# Shaping a nanobody against an Arabidopsis RNase H domain

The starting design is a 122-residue nanobody (VHH) that has no settled place on its target, so none of its contacts can be relied on. The target is the RNase H type-1 domain of the putative ribonuclease H protein At1g65750, from Arabidopsis thaliana. All structures and binding effects here are computed, and none is measured.

Target sequence: CVGWVKVNTDGASRGNPGLASAGGVLRDCTGAWCGGFSLNIGRCSAPQAELWGVYYGLYFAWEKKVPRVELEVDSEVIVGFLKTGISDSHPLSFLVRLCHGFLQKDWLVRIVHVYREANRLADGLANYAFS

Starting nanobody: EVQVVESGGGLVQPGGSLRLSCAASGFSFSESRVYVGWYRQAPGNQHERVAIIRSNGNTEYPDSVKGRFTISRDNAKNTGYLQMNSLKSEDTAVYYCATRLAGGRISLFKYWGQGTQVTVSS

A model of the two together, with the target as the first chain:
């Protein structure tokens, strides 16, 4: 597990679109806390909020100089967009391209789907951004 | 790199007191307009905000802790504090510190610590 950091991210929206937020948690391979964040996004759709969470999770890991990231997201659709890309005409294409900018940097990123139960802290932090 | 670390949790009897600390690094309370907040989560419950202190010193508390908890900050030490008095079993939870650097409208980004466990039990 040397140099790997697990990054769990989530986004939340009160409506689709609606008031939106994102959050994330970073832990190293021993489970040690490496950081956590939340942010208020303004108004956007739920998928947009999730992608902002991914973007800032990657940003946070990059700023901490993490060489190997396991990015865990509880949306199969978002994981799919990150792995295979998205049509240029799709409303999410801009955000997916921003995330791809981080994925193309000089590091290793594994993108993994996880179920909601495994992502509870990131979900909690996203919802705390409304407070 | 910005980092927030809570400390001071532990086991305490009902009626007792604890002081939690929230040490921040990677930015300066003195050079930034910084908000510090304390939140808690007990198993099976939703998160609850228990105190905030703004850069101007203004504080807010929910009724559940008002009069018992006091938030403060020491800008020279880059540290926020939560003094918890007259503790009850209902106060048992993981306590989280969050900090936010004030800036433009987009600076609603909060930095969270890993939490510190507080257990109130005889």
């Amino acid at each position: 597990c040397v140099g790997w950091v697990k990054v769990n991210t989530d986004g939340a929206s009160r409506g689709n679109p609606g008031l939106a937020s994102a959050g994330g948690v970073l832990r190293d391979c021993t489970g040690a806390w490496c950081g956590g964040f939340s942010l208020n996004i303004g108004r956007c759709s739920a998928p947009q909020a999730e992608l902002w969470g991914v973007y800032y999770g990657l940003y946070f890991a990059w700023e901490k100089k993490v060489p190997r990231v396991e990015l865990e997201v509880d949306s199969e659709v978002i994981v799919g967009f990150l792995k295979t890309g998205i049509s240029d005409s799709h409303p999410l294409s801009f955000l997916v391209r921003l995330c791809h900018g981080f994925l193309q940097k000089d590091w290793l990123v594994r993108i993994v789907h996880v179920y909601r139960e495994a992502n509870r802290l990131a979900d909690g932090l996203a919802n705390y951004a409304f407070s | 790199e910005v980092q927030v670390v809570e400390s001071g949790g532990g086991l305490v009897q009902p009626g007792g007191s604890l002081r939690l600390s929230c040490a921040a690094s990677g930015f300066s309370f003195s050079e930034s307009r910084v908000y510090v907040g304390w939140y808690r989560q007990a198993p099976g419950n939703q998160h609850e905000r228990v105190a905030i202190i703004r850069s101007n010193g203004n504080t807010e508390y929910p009724d559940s802790v008002k009069g018992r908890f006091t938030i403060s900050r020491d800008n020279a030490k880059n540290t926020g504090y939560l003094q918890m008095n007259s503790l009850k079993s209902e106060d048992t939870a993981v306590y989280y510190c969050a900090t936010r650097l004030a800036g433009g409208r987009i600076s609603l980004f909060k930095y969270w610590g890993q939490g510190t466990q507080v257990t109130v039990s005889s």

Residues are numbered sequentially along each chain, with no antibody numbering scheme. Each mutant is made from the running best, initially the starting design, and compared with it.

## The CDR3 and CDR1 loops

Q: Could you say whether F109Y, in the binder's CDR3 loop, is a favourable change for binding?

A: It is predicted to be neutral. Tyrosine keeps the aromatic ring of Phe109 and adds a hydroxyl that can form hydrogen bonds, but the binder finds no dependable position with either residue. The starting design stays the running best.

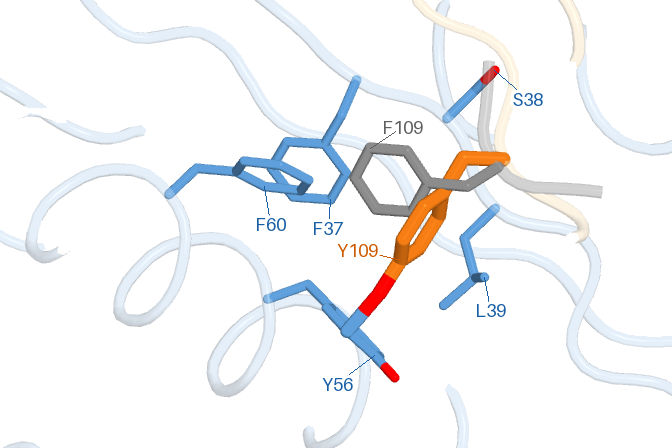
F109Y, with the old side chain in gray, the new one in orange, and target Phe37, Ser38, Leu39, Tyr56 and Phe60 in blue. Throughout, dashed lines are the polar contacts of just the one model drawn; the description keeps to bonds found in a majority of the models.

Q: Is the effect of G103T, also in CDR3, enhancing, neutral or detrimental?

A: The computed effect is neutral. Threonine's branched side chain allows fewer backbone shapes than glycine does, yet the binder's placement stays uncertain and the mutation is dropped.

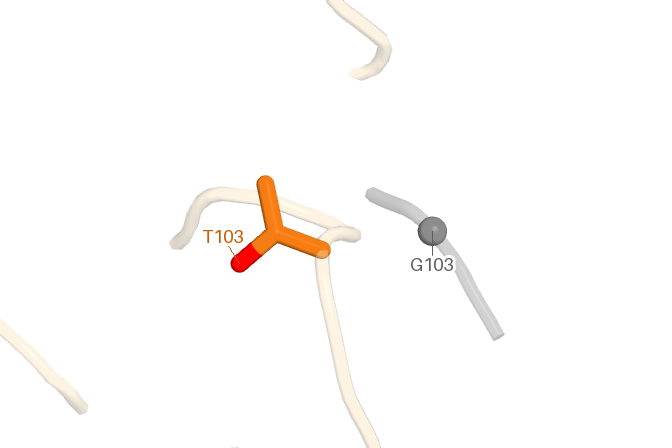
G103T, with the old binder laid onto the new pose and no target residue close enough to draw.

Q: What happens to binding if V36I is introduced in CDR1?

A: Predicted binding stays put. Isoleucine is one carbon larger than valine and similarly hydrophobic. No reliable interface appears, so Val36 remains.

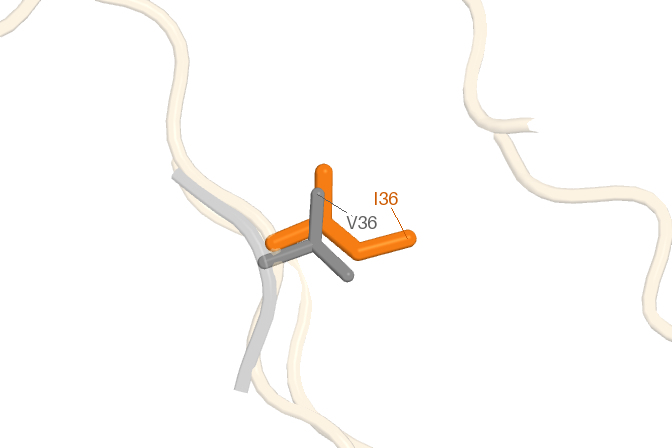
V36I, with no target residue near enough to show.

Q: Suppose S107G is present in CDR3. Does the nanobody become a poorer binder?

A: No, it is modelled as about as poor as before. Glycine removes serine's hydroxyl and frees the backbone, but the binder remains unplaced and the mutation is set aside.

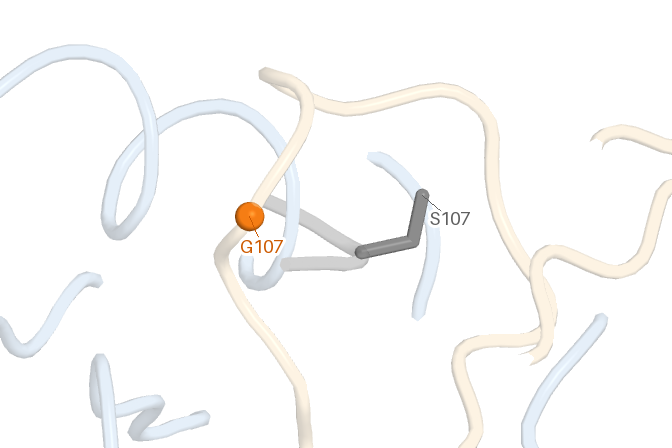
S107G, with the old binder overlaid on the new pose and no target residue within drawing range.

Q: Does combining Y35N in CDR1 with R105P and S107D in CDR3 favour or disfavour binding?

A: It does neither in the prediction. The mutant loses an aromatic ring, gains a rigid proline and makes CDR3 more negative, all without settling on the target. None of these mutations is kept from this mutant.

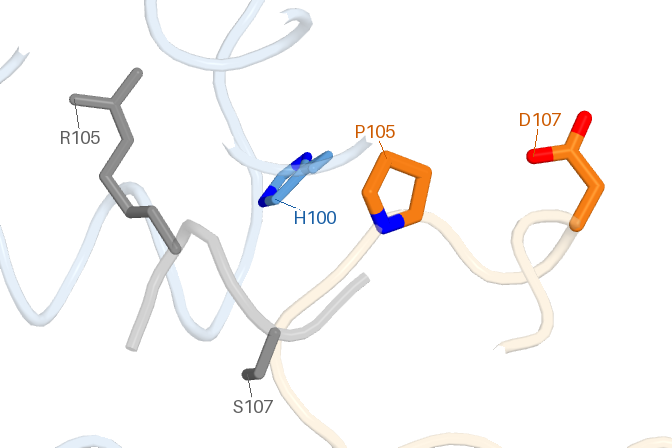
R105P and S107D with target His100, the old binder laid onto the new pose.

## Around the C-terminal end of CDR3

Q: Is Y111M, at the end of CDR3, a favourable change?

A: It is expected to be neither favourable nor harmful. A flexible hydrophobic chain replaces a flat ring, and neither version has contacts that can be trusted. The binder keeps Tyr111.

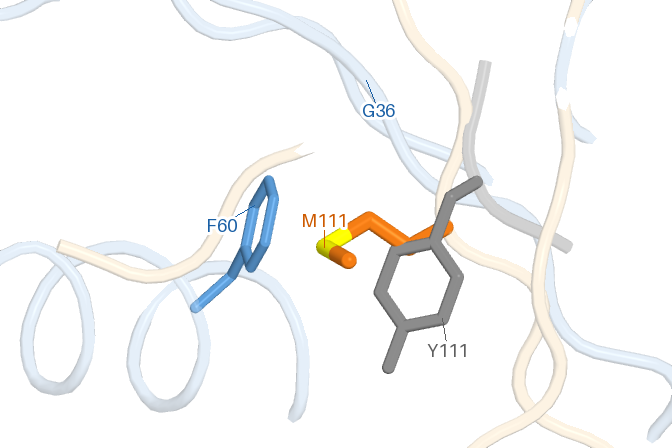
Y111M with target Gly36 and Phe60.

Q: How would you classify the CDR3 mutation L108Y: enhancing, neutral or detrimental?

A: Its predicted effect is neutral. Tyrosine offers a broader surface than leucine and a polar tip, but the docking is still unresolved and the running best is unchanged.

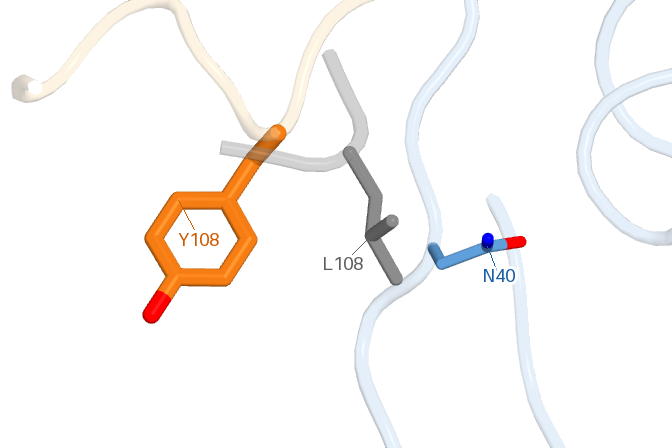
L108Y with target Asn40.

Q: What happens to binding when V36I, G103T and F109Y are introduced together?

A: Computed binding stays as poor as it is at the start. Mutations that do nothing singly can sometimes cooperate, but these CDR1 and CDR3 changes give no definite interface as a group either, and they are discarded.

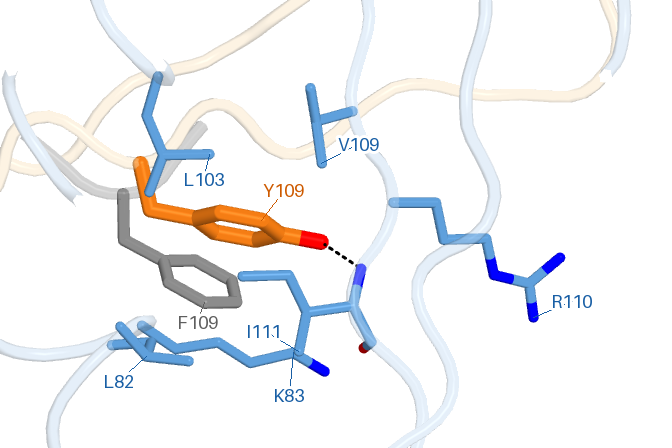
F109Y with target Leu82, Lys83, Leu103, Val109, Arg110 and Ile111, the old binder laid onto the new pose.

Q: Suppose the binder carries F109T. Is it a poorer binder?

A: No, it is predicted to fare about the same. Threonine is much smaller and more polar than phenylalanine, and the swap leaves the binder without a clear site. The starting design is retained.

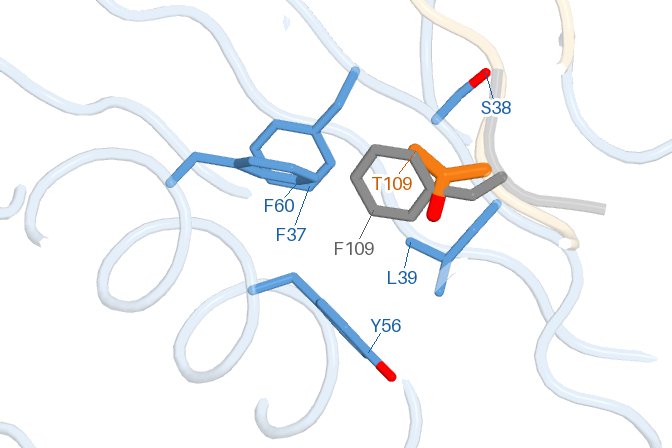
F109T with target Phe37, Ser38, Leu39, Tyr56 and Phe60.

Q: Do F109W, K110M and Y111H together favour or disfavour binding?

A: They do neither, as modelled. The end of CDR3 gains a bulkier ring, loses lysine's charge and trades tyrosine for the smaller histidine. No convincing placement follows, and the set is dropped.

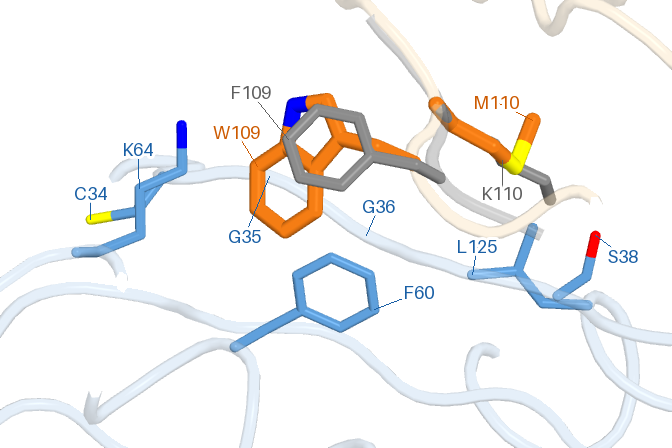
F109W and K110M with target residues including Gly36, Ser38, Phe60, Lys64 and Leu125, the old binder laid onto the new pose.

Q: Could you say whether R105S with F109Y is a favourable change to CDR3?

A: The pair is predicted to be neutral. Replacing the long, charged arginine with serine alongside Tyr109 still yields no dependable contacts, so the starting design remains the running best.

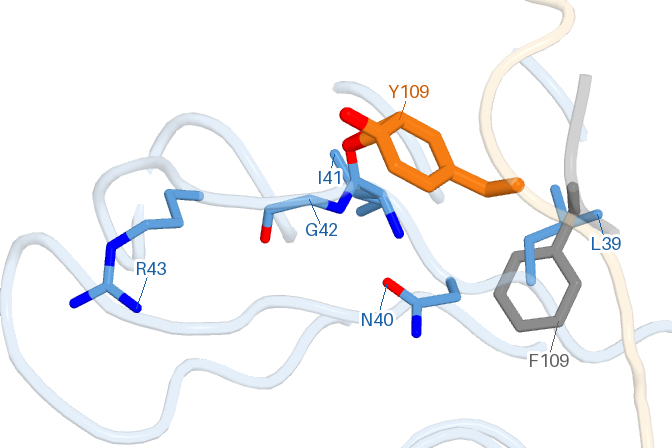
F109Y with target Leu39, Asn40, Ile41, Gly42 and Arg43, the old binder overlaid on the new pose.

Q: Is S107P with F109I enhancing, neutral or detrimental?

A: It is enhancing in the prediction, and this mutant becomes the running best. The previously unplaced binder now takes a definite position. Its Ile109 rests against target Leu39, on a strand, and target Tyr56 and Phe60, on a helix. A branched hydrocarbon side chain suits this largely hydrophobic patch.

Binder Pro107 makes no consistent contact at this stage, though its ring may hold CDR3 in a useful shape. Because the mutations arrive together, neither can take the credit alone. Phenylalanine, tyrosine, threonine and tryptophan at position 109 are seen only without that proline.

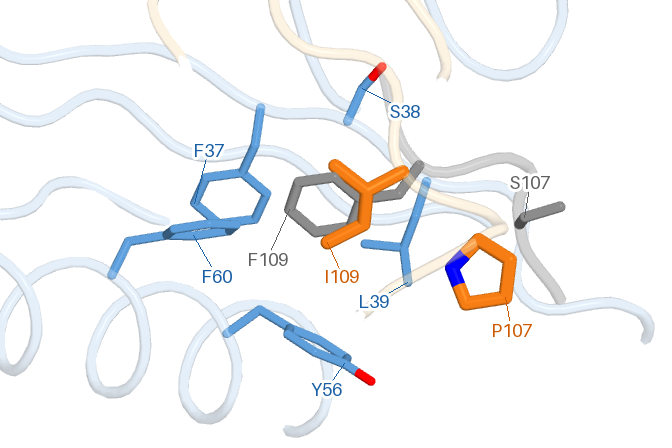
F109I and S107P with target Phe37, Ser38, Leu39, Tyr56 and Phe60.

## CDR1 and the middle of CDR3

Q: Suppose Y35N is now added to CDR1 by itself. Does the nanobody become a poorer binder?

A: No, it is predicted to be a better one, and Asn35 is carried forward. Neither the tyrosine nor the asparagine keeps contact with the target, so the contacts do not explain the gain. The same mutation brings no benefit alongside R105P and S107D in the starting design, which suggests that its value depends on the rest of the binder.

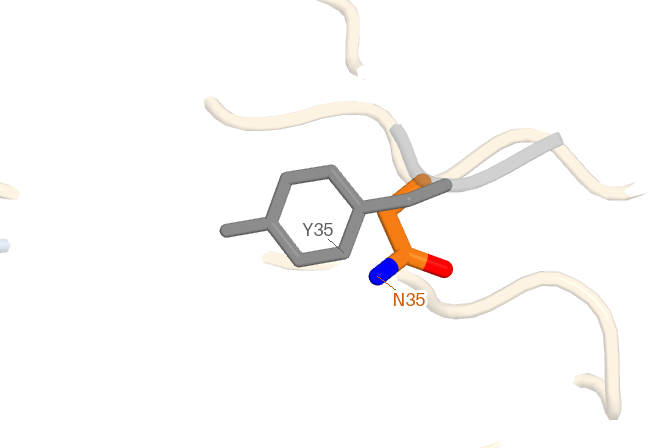
Y35N, with no target residue close enough to draw.

Q: Does R105Y, in the middle of CDR3, favour or disfavour binding?

A: It does neither to any clear degree in the prediction, so Arg105 stays. That arginine forms a hydrogen bond with target Tyr59 and a salt bridge with target Glu63, whereas the tyrosine has no lasting partner.

Contacts also shift elsewhere. Binder Glu1 moves its packing from target Lys64 to Glu63, while binder Gln46 and Ile106 meet target Tyr128 and Ile41, respectively. Binder Ile109 loses its packing against target Phe60, as does binder Trp112 against target Tyr128. The gains may offset the losses, or the salt bridge may contribute little, as is common when charges are exposed to water.

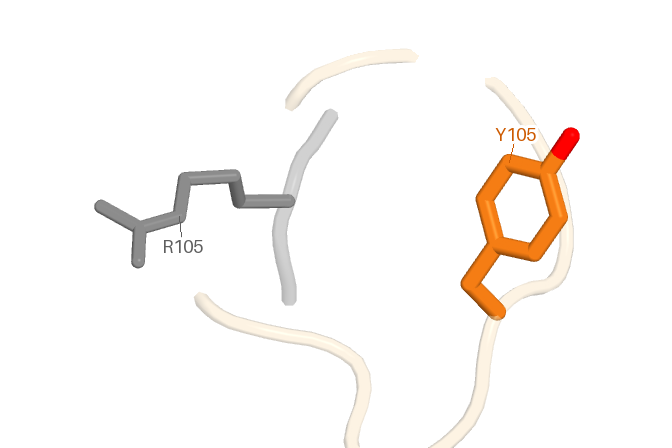
R105Y, with the old binder laid onto the new pose and no target residue near enough to show.

## Along the target's strand

Q: Is S32Y in CDR1, together with L108S and K110G in CDR3, a favourable change?

A: Yes, it is predicted to be favourable by a large margin, and all three mutations enter the running best. Binder Leu108 only grazes target Ser38, Leu39 and Asn40, whereas Ser108 forms a hydrogen bond between its backbone and that of Asn40. Binder Gly110 preserves the main-chain bond that Lys110 makes with target Ser38, but gives up the lysine's bond to the backbone of target Ser131. Binder position 32 has no regular contact before or after.

Elsewhere, binder His47, Ile106 and Pro107 gain packing against target Asn127, Ile41 and Trp52, respectively, and binder Tyr39 loses its bond to the Ser131 backbone. A plausible reading is that smaller side chains let CDR3 lie more closely along the target's strand, like a neighbouring strand in a sheet. The share of each mutation is unknown.

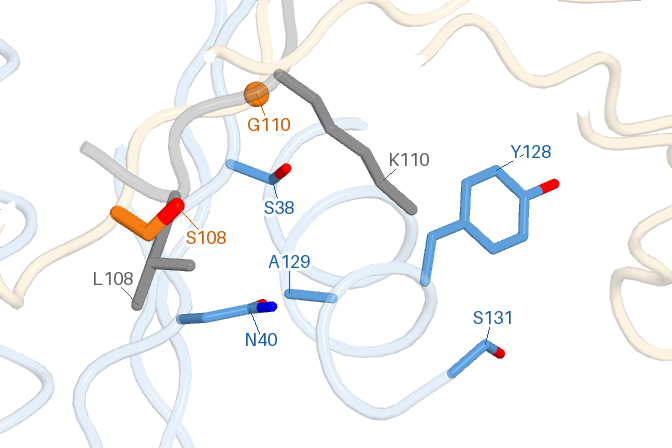
K110G and L108S with target Ser38, Asn40, Tyr128, Ala129 and Ser131.

Q: How would you classify L101I, A102T and I106L together in CDR3: enhancing, neutral or detrimental?

A: The computed effect is enhancing, and this mutant becomes the running best. Binder Ile106 lies against target Ile41 alone, while Leu106 reaches Asn40 too, perhaps because leucine branches farther from the backbone. Binder positions 101 and 102 have no persistent target contact in either form.

The binder's framework also adjusts. Its Tyr39 forms a hydrogen bond with target Ser131, its His47 and Glu48 bond through their backbones to target Tyr128, and His47 leaves target Asn127. The gain could come from the leucine, from a change in loop shape caused by the other two mutations, or from both.

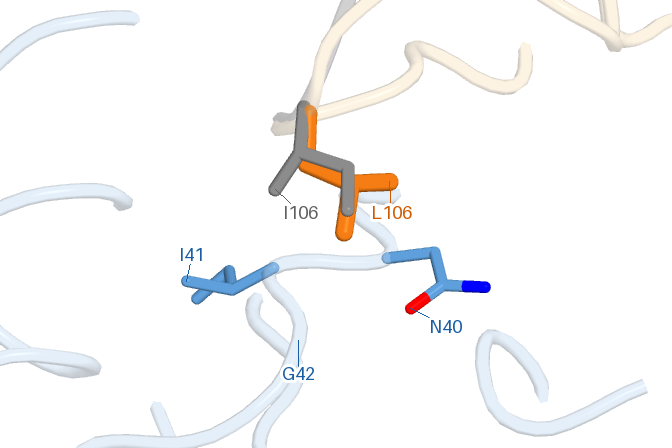
I106L with target Asn40, Ile41 and Gly42.

Q: What happens to binding if L106I and S108L return these CDR3 positions to their starting residues?

A: Predicted binding decreases, so the running best keeps Leu106 and Ser108. Binder Ile106 still touches target Ile41 but no longer Asn40. Binder Leu108 retains the backbone bond to Asn40, which shows that this bond does not require serine.

In the framework, His47 and Glu48 lose their backbone bonds to target Tyr128. Binder Tyr39 trades its hydrogen bond with target Ser131 for packing, and binder Arg49 gains a bond to that serine's backbone. The lost contacts may account for the decline, although it cannot be assigned to either mutation alone.

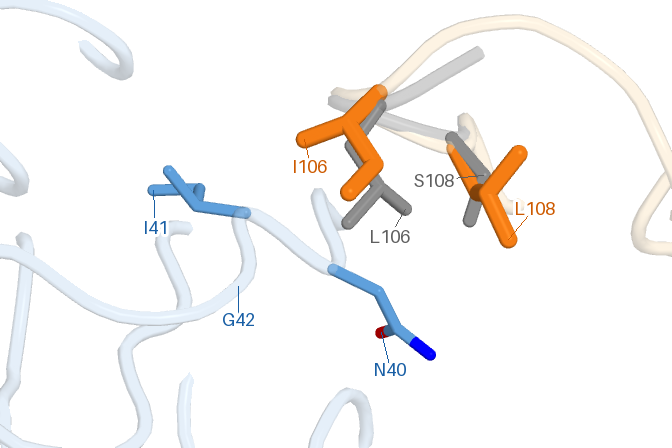
L106I and S108L with target Asn40, Ile41 and Gly42.

## The whole interface

The best design overall carries S32Y, Y35N, L101I, A102T, I106L, S107P, L108S, F109I and K110G. It is predicted to bind far better than the start, and its interface is modelled with confidence.

Final nanobody: EVQVVESGGGLVQPGGSLRLSCAASGFSFSEYRVNVGWYRQAPGNQHERVAIIRSNGNTEYPDSVKGRFTISRDNAKNTGYLQMNSLKSEDTAVYYCATRITGGRLPSIGYWGQGTQVTVSS

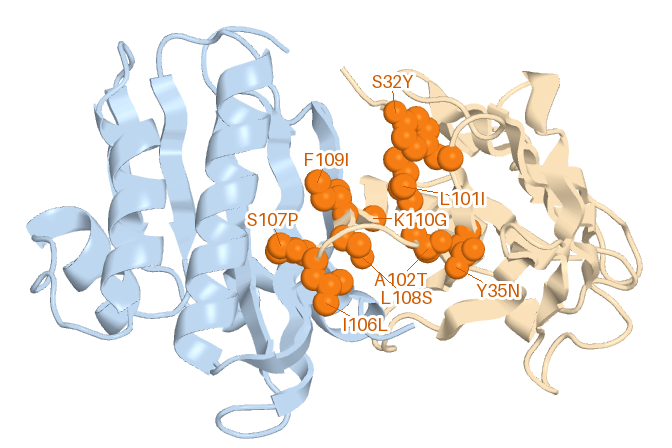
The final complex, with the target in pale blue, the binder in pale orange and the side chains that differ from the start as orange spheres.

The predictions favour a binder that pairs its backbone with the target's strand. Binder Ser108, Gly110 and Trp112 form main-chain hydrogen bonds with target Asn40, Ser38 and Gly36, respectively. Small side chains at 108 and 110 accompany the better designs, though neither is tested alone.

The alternating positions supply hydrophobic side chains that face the neighbouring helix. Binder Pro107 covers target Leu39, Ile41, Trp52 and Tyr56, binder Ile109 meets Tyr56 and Phe60, and binder Tyr111 also rests on Phe60. Just ahead of this stretch, binder Leu106 lies against target Asn40 and Ile41.

Unchanged framework residues complete the interface. Binder Trp112 spreads over target Gly36, Phe37, Ser38, Leu125 and Tyr128, and also forms a hydrogen bond with Ser38. Binder Tyr39, His47 and Glu48 gather around target Tyr128, binder Glu1 forms a salt bridge with target Lys64, and binder Gln114 touches target Trp33.

The modelled results argue against restoring Ile106 and Leu108 together, and show no benefit from swapping one aromatic ring for another at 109 in the starting loop. They also caution against judging by contacts alone, since Asn35 helps without a steady contact and Arg105 can give up its salt bridge at little cost. What they favour is a CDR3 with leucine at 106, proline at 107, isoleucine at 109 and small residues at 108 and 110, leading into the aromatic Tyr111 and Trp112.